# Reading an antibody interface on a methyltransferase DNA-binding domain

The residue that stands out at this site is a tryptophan, one of two side by side, with an arginine and a histidine close at hand. The target is the DNA-binding domain of a methylated-DNA-[protein]-cysteine S-methyltransferase from Actinomycetes, and the binder is an antibody Fv. Structures and effects alike are computed, taken from predicted complexes and judged at the binding interface; nothing here is measured.

Target: MADALPPLVEAVLDVVEAIPPGRVMSYGQIGELVGVGPRRVGNVMSTYGALMPWWRVVRADGRLATGHEQRALQHLQSERTALVSGGFRVDMALARHIPA

Starting binder: VH: EVQLVQSGAEVKKPGASVKVSCKASGYTSTDFLIYWVRQAPGQGLEWIGEIVPRISNTNFNEKFKSRATLTVDTSTSTAYLELSSLRSEDTAVYYCARRSLEIYWGQGTLVTVSS VL: DIQMTQSPSSLSASVGDRVTITCKASQNIDQLVAWFQQKPGKAPKGLIRSASLLESGVPSRFSGSGSGTDFTLTISSLQPEDFATYYCQQRPTARWTFGQGTKVEIK

The tryptophans are W54 and W55, with R71 and H75 nearby. An acidic helix carries E10, D14 and E17, and a tail carries H97, P99 and A100. Binder residues take the prefix H: or L:, target residues take none, and numbering runs sequentially along each chain. Each step is compared with the reference, meaning the best design so far. Try calling each one before you read its outcome.

## The acidic helix and the tryptophan pair

The first step is H:S100T + L:W96R. In the starting design, H:S100 hydrogen-bonds to E10 and to the backbone of L5, while L:W96 only grazes E17. From what the model says, H:S100T + L:W96R likely diminishes binding, so the reference stays put. L:R96 does form salt bridges with D14 and E17, but H:T100 holds no steady contact, and H:F32, H:L33 and H:Y35 lose contacts with E10 or E17. The extra methyl on threonine may crowd the serine's spot, though the pair can't be separated here.

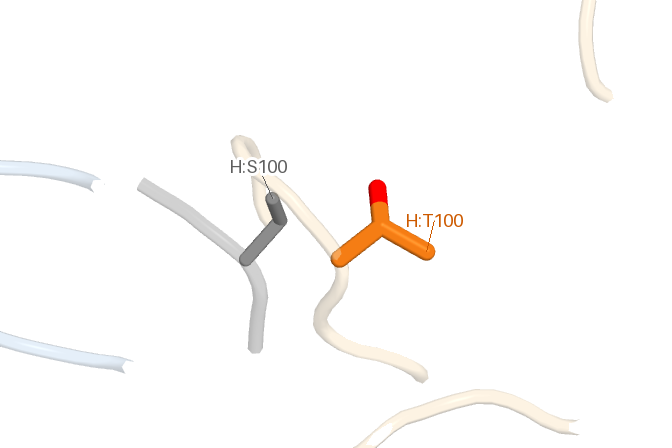
Close-up of H:S100T with the old binder laid onto the new pose, old side chain gray and new one orange; target residues would be blue, but none is close enough to be drawn. In every panel, a dashed line is a polar contact in that particular model; the discussion ignores those that don't recur across predictions.

Next comes H:S56N + H:R99K. H:S56 sits at the edge of A100, and H:R99 makes salt bridges with D14 and E17 and rests against M52. Applied to the reference, this pair is predicted to be binding-neutral, and it is not kept. H:K99 keeps the positive charge but has only light contact with D14 and E17, and L:P92 shifts from W55 to P53. The contacts don't show what makes up for the lost salt bridges.

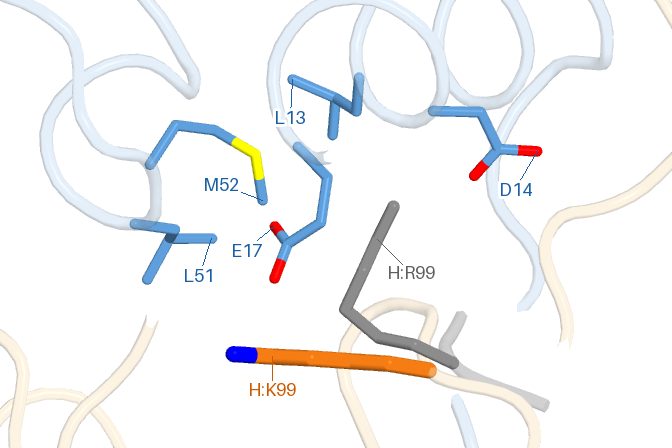
Close-up of H:R99K with target residues L13, D14, E17, L51 and M52.

The following step is H:Y104E + L:D30Q. H:Y104 lightly meets D3, while L:D30 hydrogen-bonds to W54 and H75 and forms a salt bridge with R71. H:Y104E + L:D30Q on the target: probable impairment, and a large one by prediction, so the reference is unchanged. The variant has no reliable predicted placement, so there are no new contacts to read. Glutamine lacks the negative charge that pairs with R71, which may be part of the problem, but H:Y104E could contribute too.

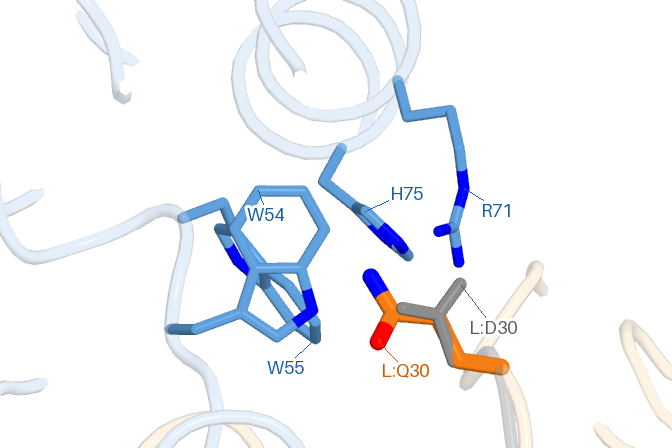
Close-up of L:D30Q, the variant laid onto the earlier design's pose, with target residues W54, W55, R71 and H75.

## The C-terminal tail and E17

Now H:N57S + H:R98Y. H:N57 hydrogen-bonds to H97 and sits against P99; H:R98 has no steady partner. Once the H:N57S + H:R98Y variant is considered, binding to the target is expected to decrease relative to the reference, which stays as it was. H:S57 is left with a light touch on P99 and H:Y98 with one on E10. H:L33 loses its backbone hydrogen bond to D14 and its packing on E17, and H:F32 lets go of E10, though H:R99 gains L13. Serine is probably too short to keep the H97 bond.

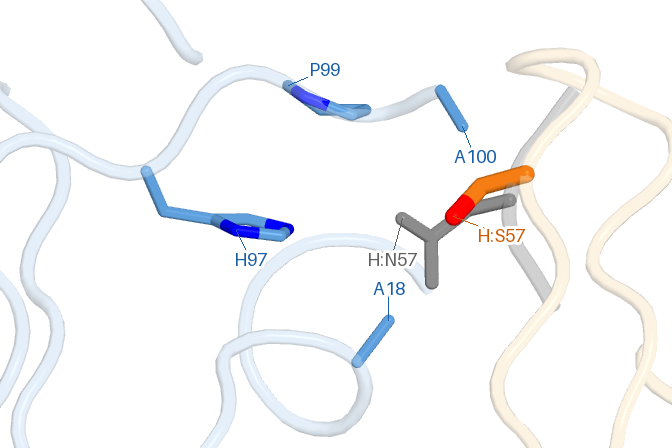
Close-up of H:N57S with target residues A18, H97, P99 and A100.

The next step is H:N57Q + H:R99N, replacing the same H97-bonding asparagine and the arginine that bridges D14 and E17. From what the model says, H:N57Q + H:R99N likely enhances binding, and the pair becomes the new reference. H:Q57 keeps the H97 hydrogen bond and adds one to the backbone of A18; H:N99 swaps the salt bridges for a hydrogen bond to E17. The longer amide plausibly explains the extra reach, but the gain belongs to the pair.

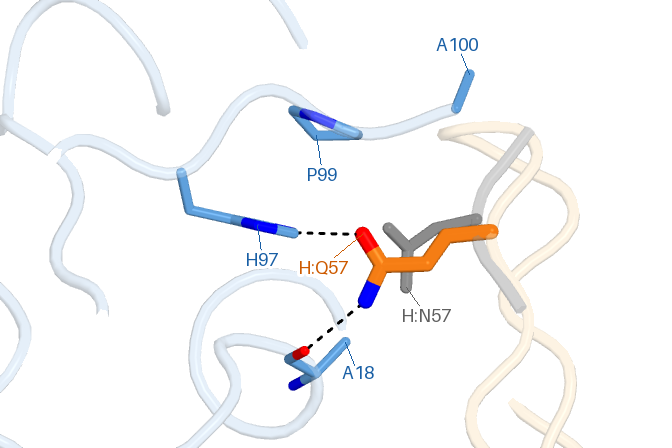
Close-up of H:N57Q with target residues A18, H97, P99 and A100.

L:W96R returns, this time alone. In the current reference, L:W96 packs on E17 and hydrogen-bonds to it. Applied to the reference, L:W96R is predicted to favor binding, and it is carried forward. L:R96 still packs on E17 and now forms a salt bridge with it, as opposite charges would suggest. H:Q57 trades the A18 backbone for that of A100, H:T58 gains a backbone-to-backbone hydrogen bond with A100, and L:D30 loses its packing on H75. The first step's poor result therefore need not come from L:W96R, although the reference was different then.

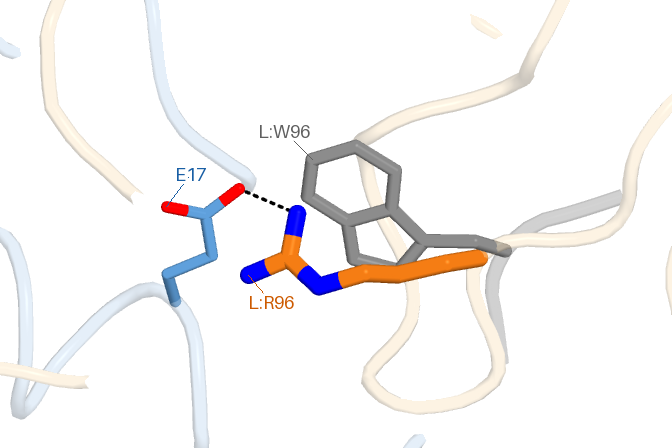
Close-up of L:W96R with target residue E17.

Then H:T58Y + L:R95F. H:T58 has that backbone-to-backbone bond with A100, and L:R95 has no steady contact. H:T58Y + L:R95F on the target: probable wash, by prediction, so the pair is dropped. Neither new side chain finds a steady partner. The A100 bond at position 58 disappears, H:Q57 loses P99 and the A100 backbone, and L:L32 picks up P53. Why these losses cost so little is not clear from the contacts.

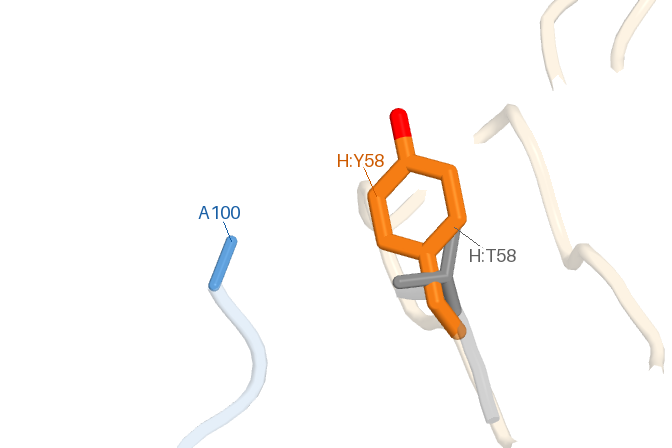
Close-up of H:T58Y with target residue A100.

## The N-terminal stretch and the neighboring loops

This step is H:L101R + L:A94L. H:L101 packs on L5, and L:A94 just reaches A18. Once the H:L101R + L:A94L variant is considered, binding to the target is expected to increase relative to the reference, and both mutations are kept. H:R101 now lies against D3 as well as L5, and L:L94 packs on P21. H:Q57 returns to the A18 backbone and L:D30 packs on W55 and H75, while L:R96 loses its salt bridge with E17. A positive charge beside D3 and a larger greasy side chain on P21 both make sense, but their shares are unknown.

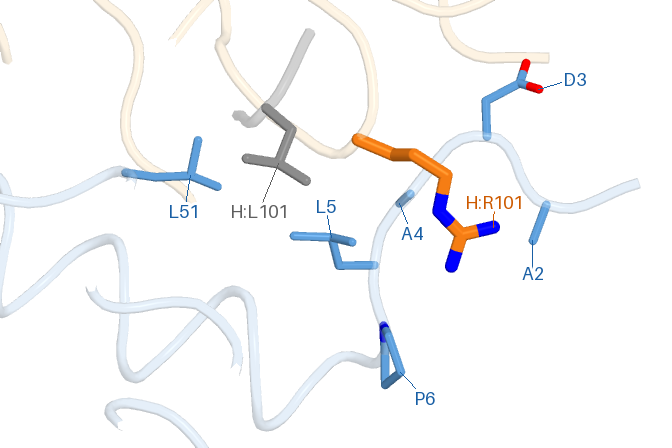
Close-up of H:L101R with target residues A2, D3, A4, L5, P6 and L51.

H:S100A is tested by itself. H:S100 hydrogen-bonds to E10. From what the model says, H:S100A likely diminishes binding, and the reference holds. H:A100 has only faint contact with L5 and E10. Alanine has no hydroxyl, so losing that hydrogen bond is the likely reason.

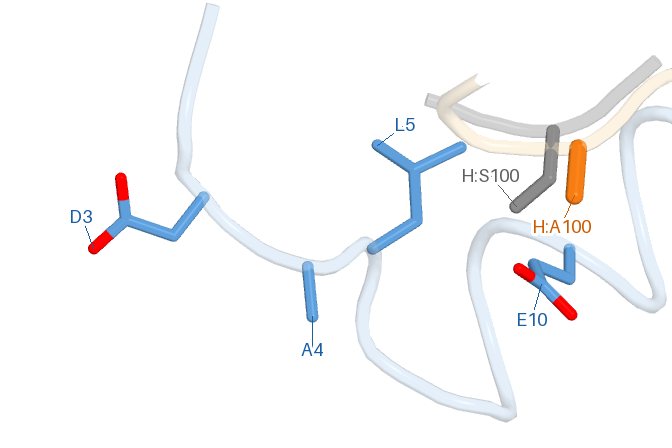
Close-up of H:S100A with target residues D3, A4, L5 and E10.

Next, H:V52S + H:S56N. H:V52 skims D14 and A18, and H:S56 skims A100. Applied to the reference, the pair is predicted to disfavor binding strongly, and it is left out. Both new residues touch the same neighbors as before. H:N99 gains a hydrogen bond to E17, while H:R98 loses its salt bridge with D14. That lost charge pairing may matter, but the contacts hardly account for so large a drop.

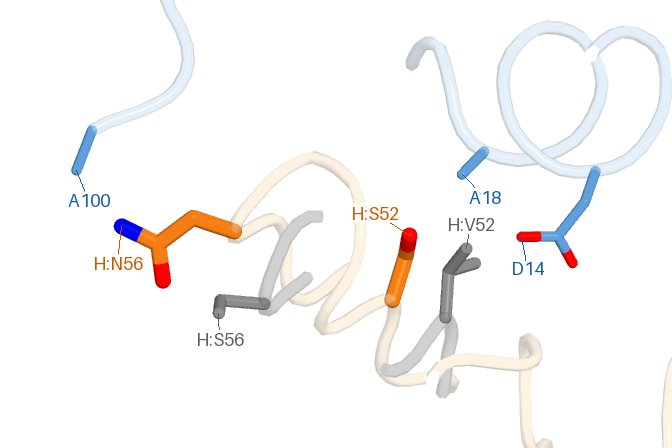
Close-up of H:V52S and H:S56N with target residues D14, A18 and A100.

L:I29L changes a residue that lightly meets H75. L:I29L on the target: probable wash, by prediction, and the reference does not move. L:L29 meets H75 just as lightly, and L:S50 adds packing on L51. The two side chains are alike in size and greasiness, which fits.

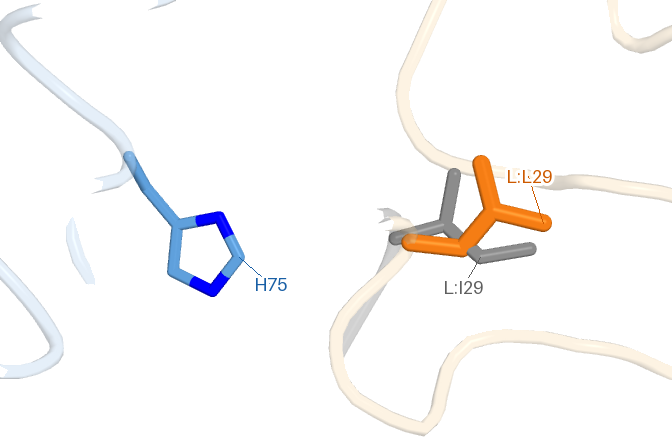
Close-up of L:I29L with target residue H75.

## The tryptophan pair, the helix and the tail together

L:D30Y replaces the aspartate that bonds W54 and H75, packs on W55 and H75, and pairs with R71. Once the L:D30Y variant is considered, binding to the target is expected to decrease greatly relative to the reference, so it is not adopted. No trustworthy placement comes out for the variant. Tyrosine is bulkier and lacks the negative charge, and either could hurt.

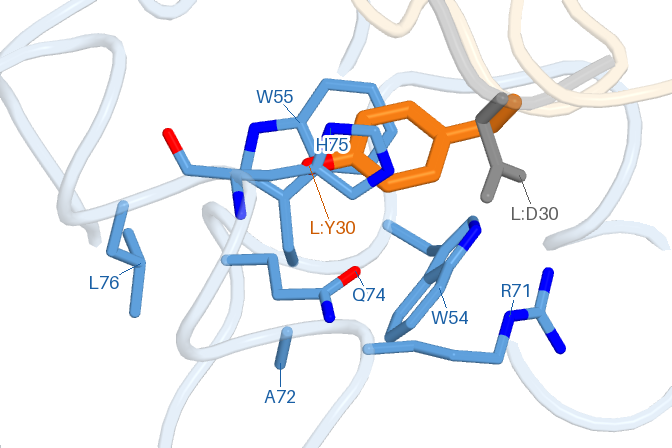
Close-up of L:D30Y, the variant laid onto the earlier design's pose, with target residues W54, W55, R71, A72, Q74, H75 and L76.

H:R54L + L:S50Y follows. H:R54 packs on A11, and L:S50 hydrogen-bonds to the backbone of A50. From what the model says, H:R54L + L:S50Y likely diminishes binding by a wide margin, and the reference stands. H:L54 still packs on A11; L:Y50 packs on A50 and L51 but drops the hydrogen bond. L:R96 regains its E17 salt bridge, while L:D30 loses W55 and L:L32 loses P53. Tyrosine's bulk may disturb those light-chain neighbors, though H:R54L is not cleared.

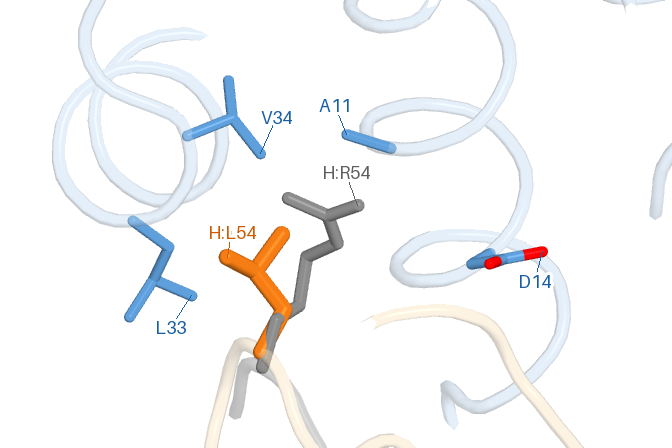
Close-up of H:R54L with target residues A11, D14, L33 and V34.

Then H:L33V + H:R98N. H:L33 packs on D14 and E17 and gives D14 a backbone hydrogen bond; H:R98 forms salt bridges with E10 and D14. Applied to the reference, the pair is predicted to disfavor binding strongly, and it goes no further. H:V33 packs only on D14, and H:N98 has no steady contact. H:N59 and H:S100 also lose their hydrogen bonds. Asparagine has no charge to offer the two acids, a likely part of the loss.

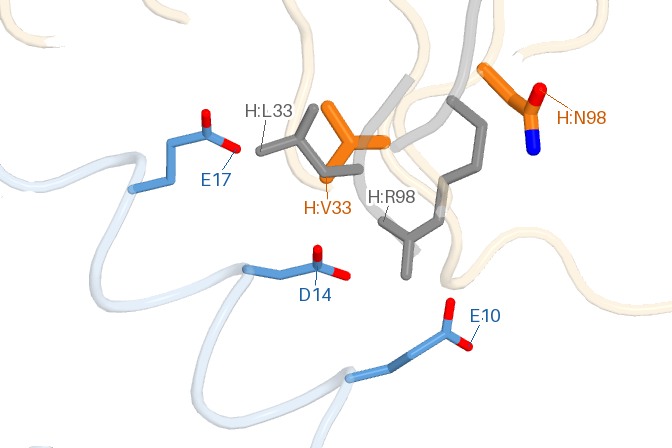
Close-up of H:L33V and H:R98N with target residues E10, D14 and E17.

H:Q57N + L:L94T revisits two mutated positions. H:Q57 hydrogen-bonds to H97 and the A18 backbone, and L:L94 packs on P21. H:Q57N + L:L94T on the target: probable impairment, by prediction, so neither is kept. H:N57 holds H97 but bonds to the A100 backbone instead of A18, and L:T94 moves to P20. L:S50 loses its A50 bond, even as L:R96 regains its salt bridge with E17. The shorter amide probably can't hold both original partners, but L:L94T may share the blame.

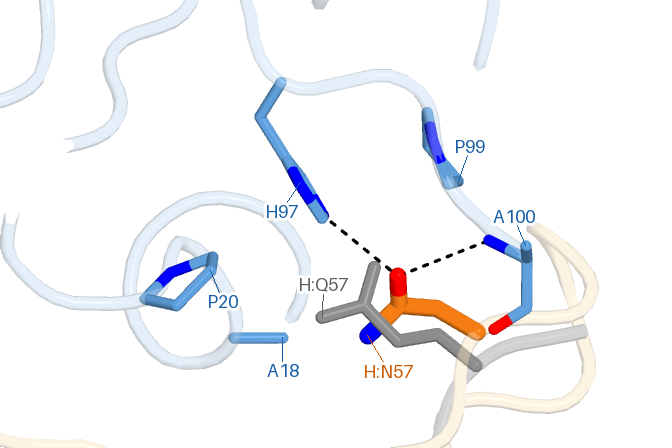
Close-up of H:Q57N with target residues A18, P20, H97, P99 and A100.

L:D30N is a close match in size to the aspartate that pairs with R71. Once the L:D30N variant is considered, binding to the target is expected to fall far below the reference, which is retained. Again the variant has no dependable placement. With size nearly constant, the missing negative charge is the simplest explanation.

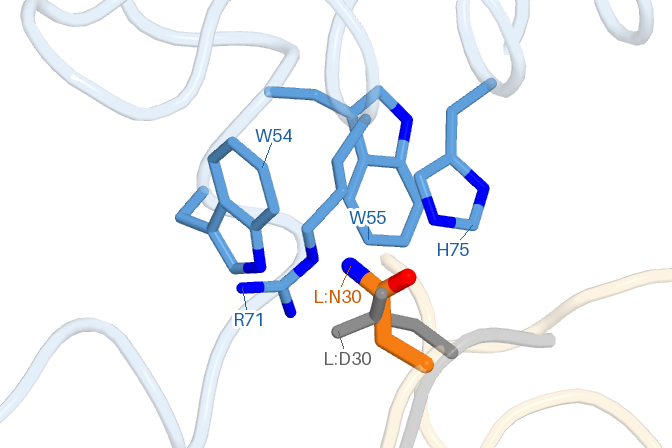
Close-up of L:D30N, the variant laid onto the earlier design's pose, with target residues W54, W55, R71 and H75.

Last, H:R54N changes the arginine on A11 alone. From what the model says, H:R54N likely diminishes binding, again by a wide margin, and the reference remains. H:N54 scarcely reaches A11, H:L33 loses E17, and L:S50 loses its A50 bond. Reach can't be the whole story, since H:L54 kept A11 in a pair that also fared badly. Both replacements lack arginine's charge, though the contacts show no charged partner for it.

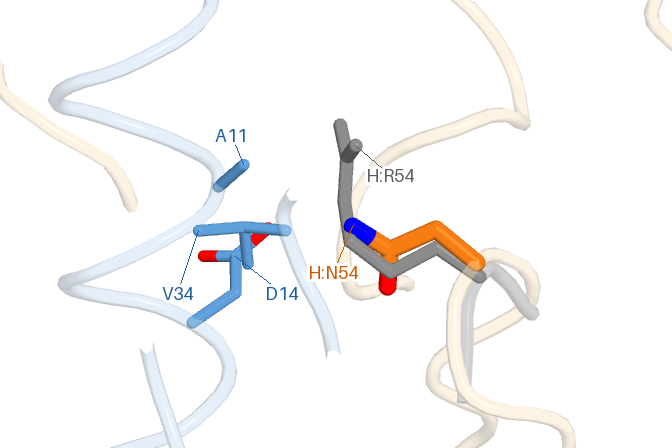
Close-up of H:R54N with target residues A11, D14 and V34.

The best design overall is therefore the starting Fv with H:N57Q, H:R99N, H:L101R, L:A94L and L:W96R, predicted to be far better than the start.

Final binder: VH: EVQLVQSGAEVKKPGASVKVSCKASGYTSTDFLIYWVRQAPGQGLEWIGEIVPRISQTNFNEKFKSRATLTVDTSTSTAYLELSSLRSEDTAVYYCARNSREIYWGQGTLVTVSS VL: DIQMTQSPSSLSASVGDRVTITCKASQNIDQLVAWFQQKPGKAPKGLIRSASLLESGVPSRFSGSGSGTDFTLTISSLQPEDFATYYCQQRPTLRRTFGQGTKVEIK

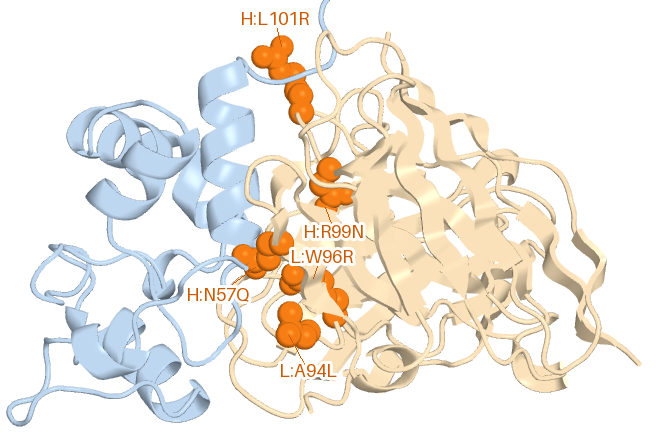
The whole final complex, target pale blue and binder pale orange, with the side chains that differ from the start as orange spheres.

## What this target wants from a binder

The predictions favor a negative charge at L:30, facing R71, W54 and H75. Asparagine and tyrosine each fare far worse alone, as does glutamine within a pair, so avoid neutral replacements there. They also favor arginine at H:54 over A11; asparagine alone is far worse, and leucine does no better within its pair.

On the acidic helix, a small hydroxyl at H:100 suits E10: alanine loses ground alone, and threonine does so in a pair. Arginine at L:96 suits E17. Arginine at H:98 and leucine at H:33 look worth keeping, on paired evidence only. H:99 seems more forgiving, since lysine and asparagine both appear in pairs that do no harm.

At the tail, a long amide at H:57 that reaches both H97 and A18 looks better than serine or asparagine, again judged from pairs. Arginine at H:101 near D3 and leucine at L:94 on P21 are favored together, with the credit unsplit.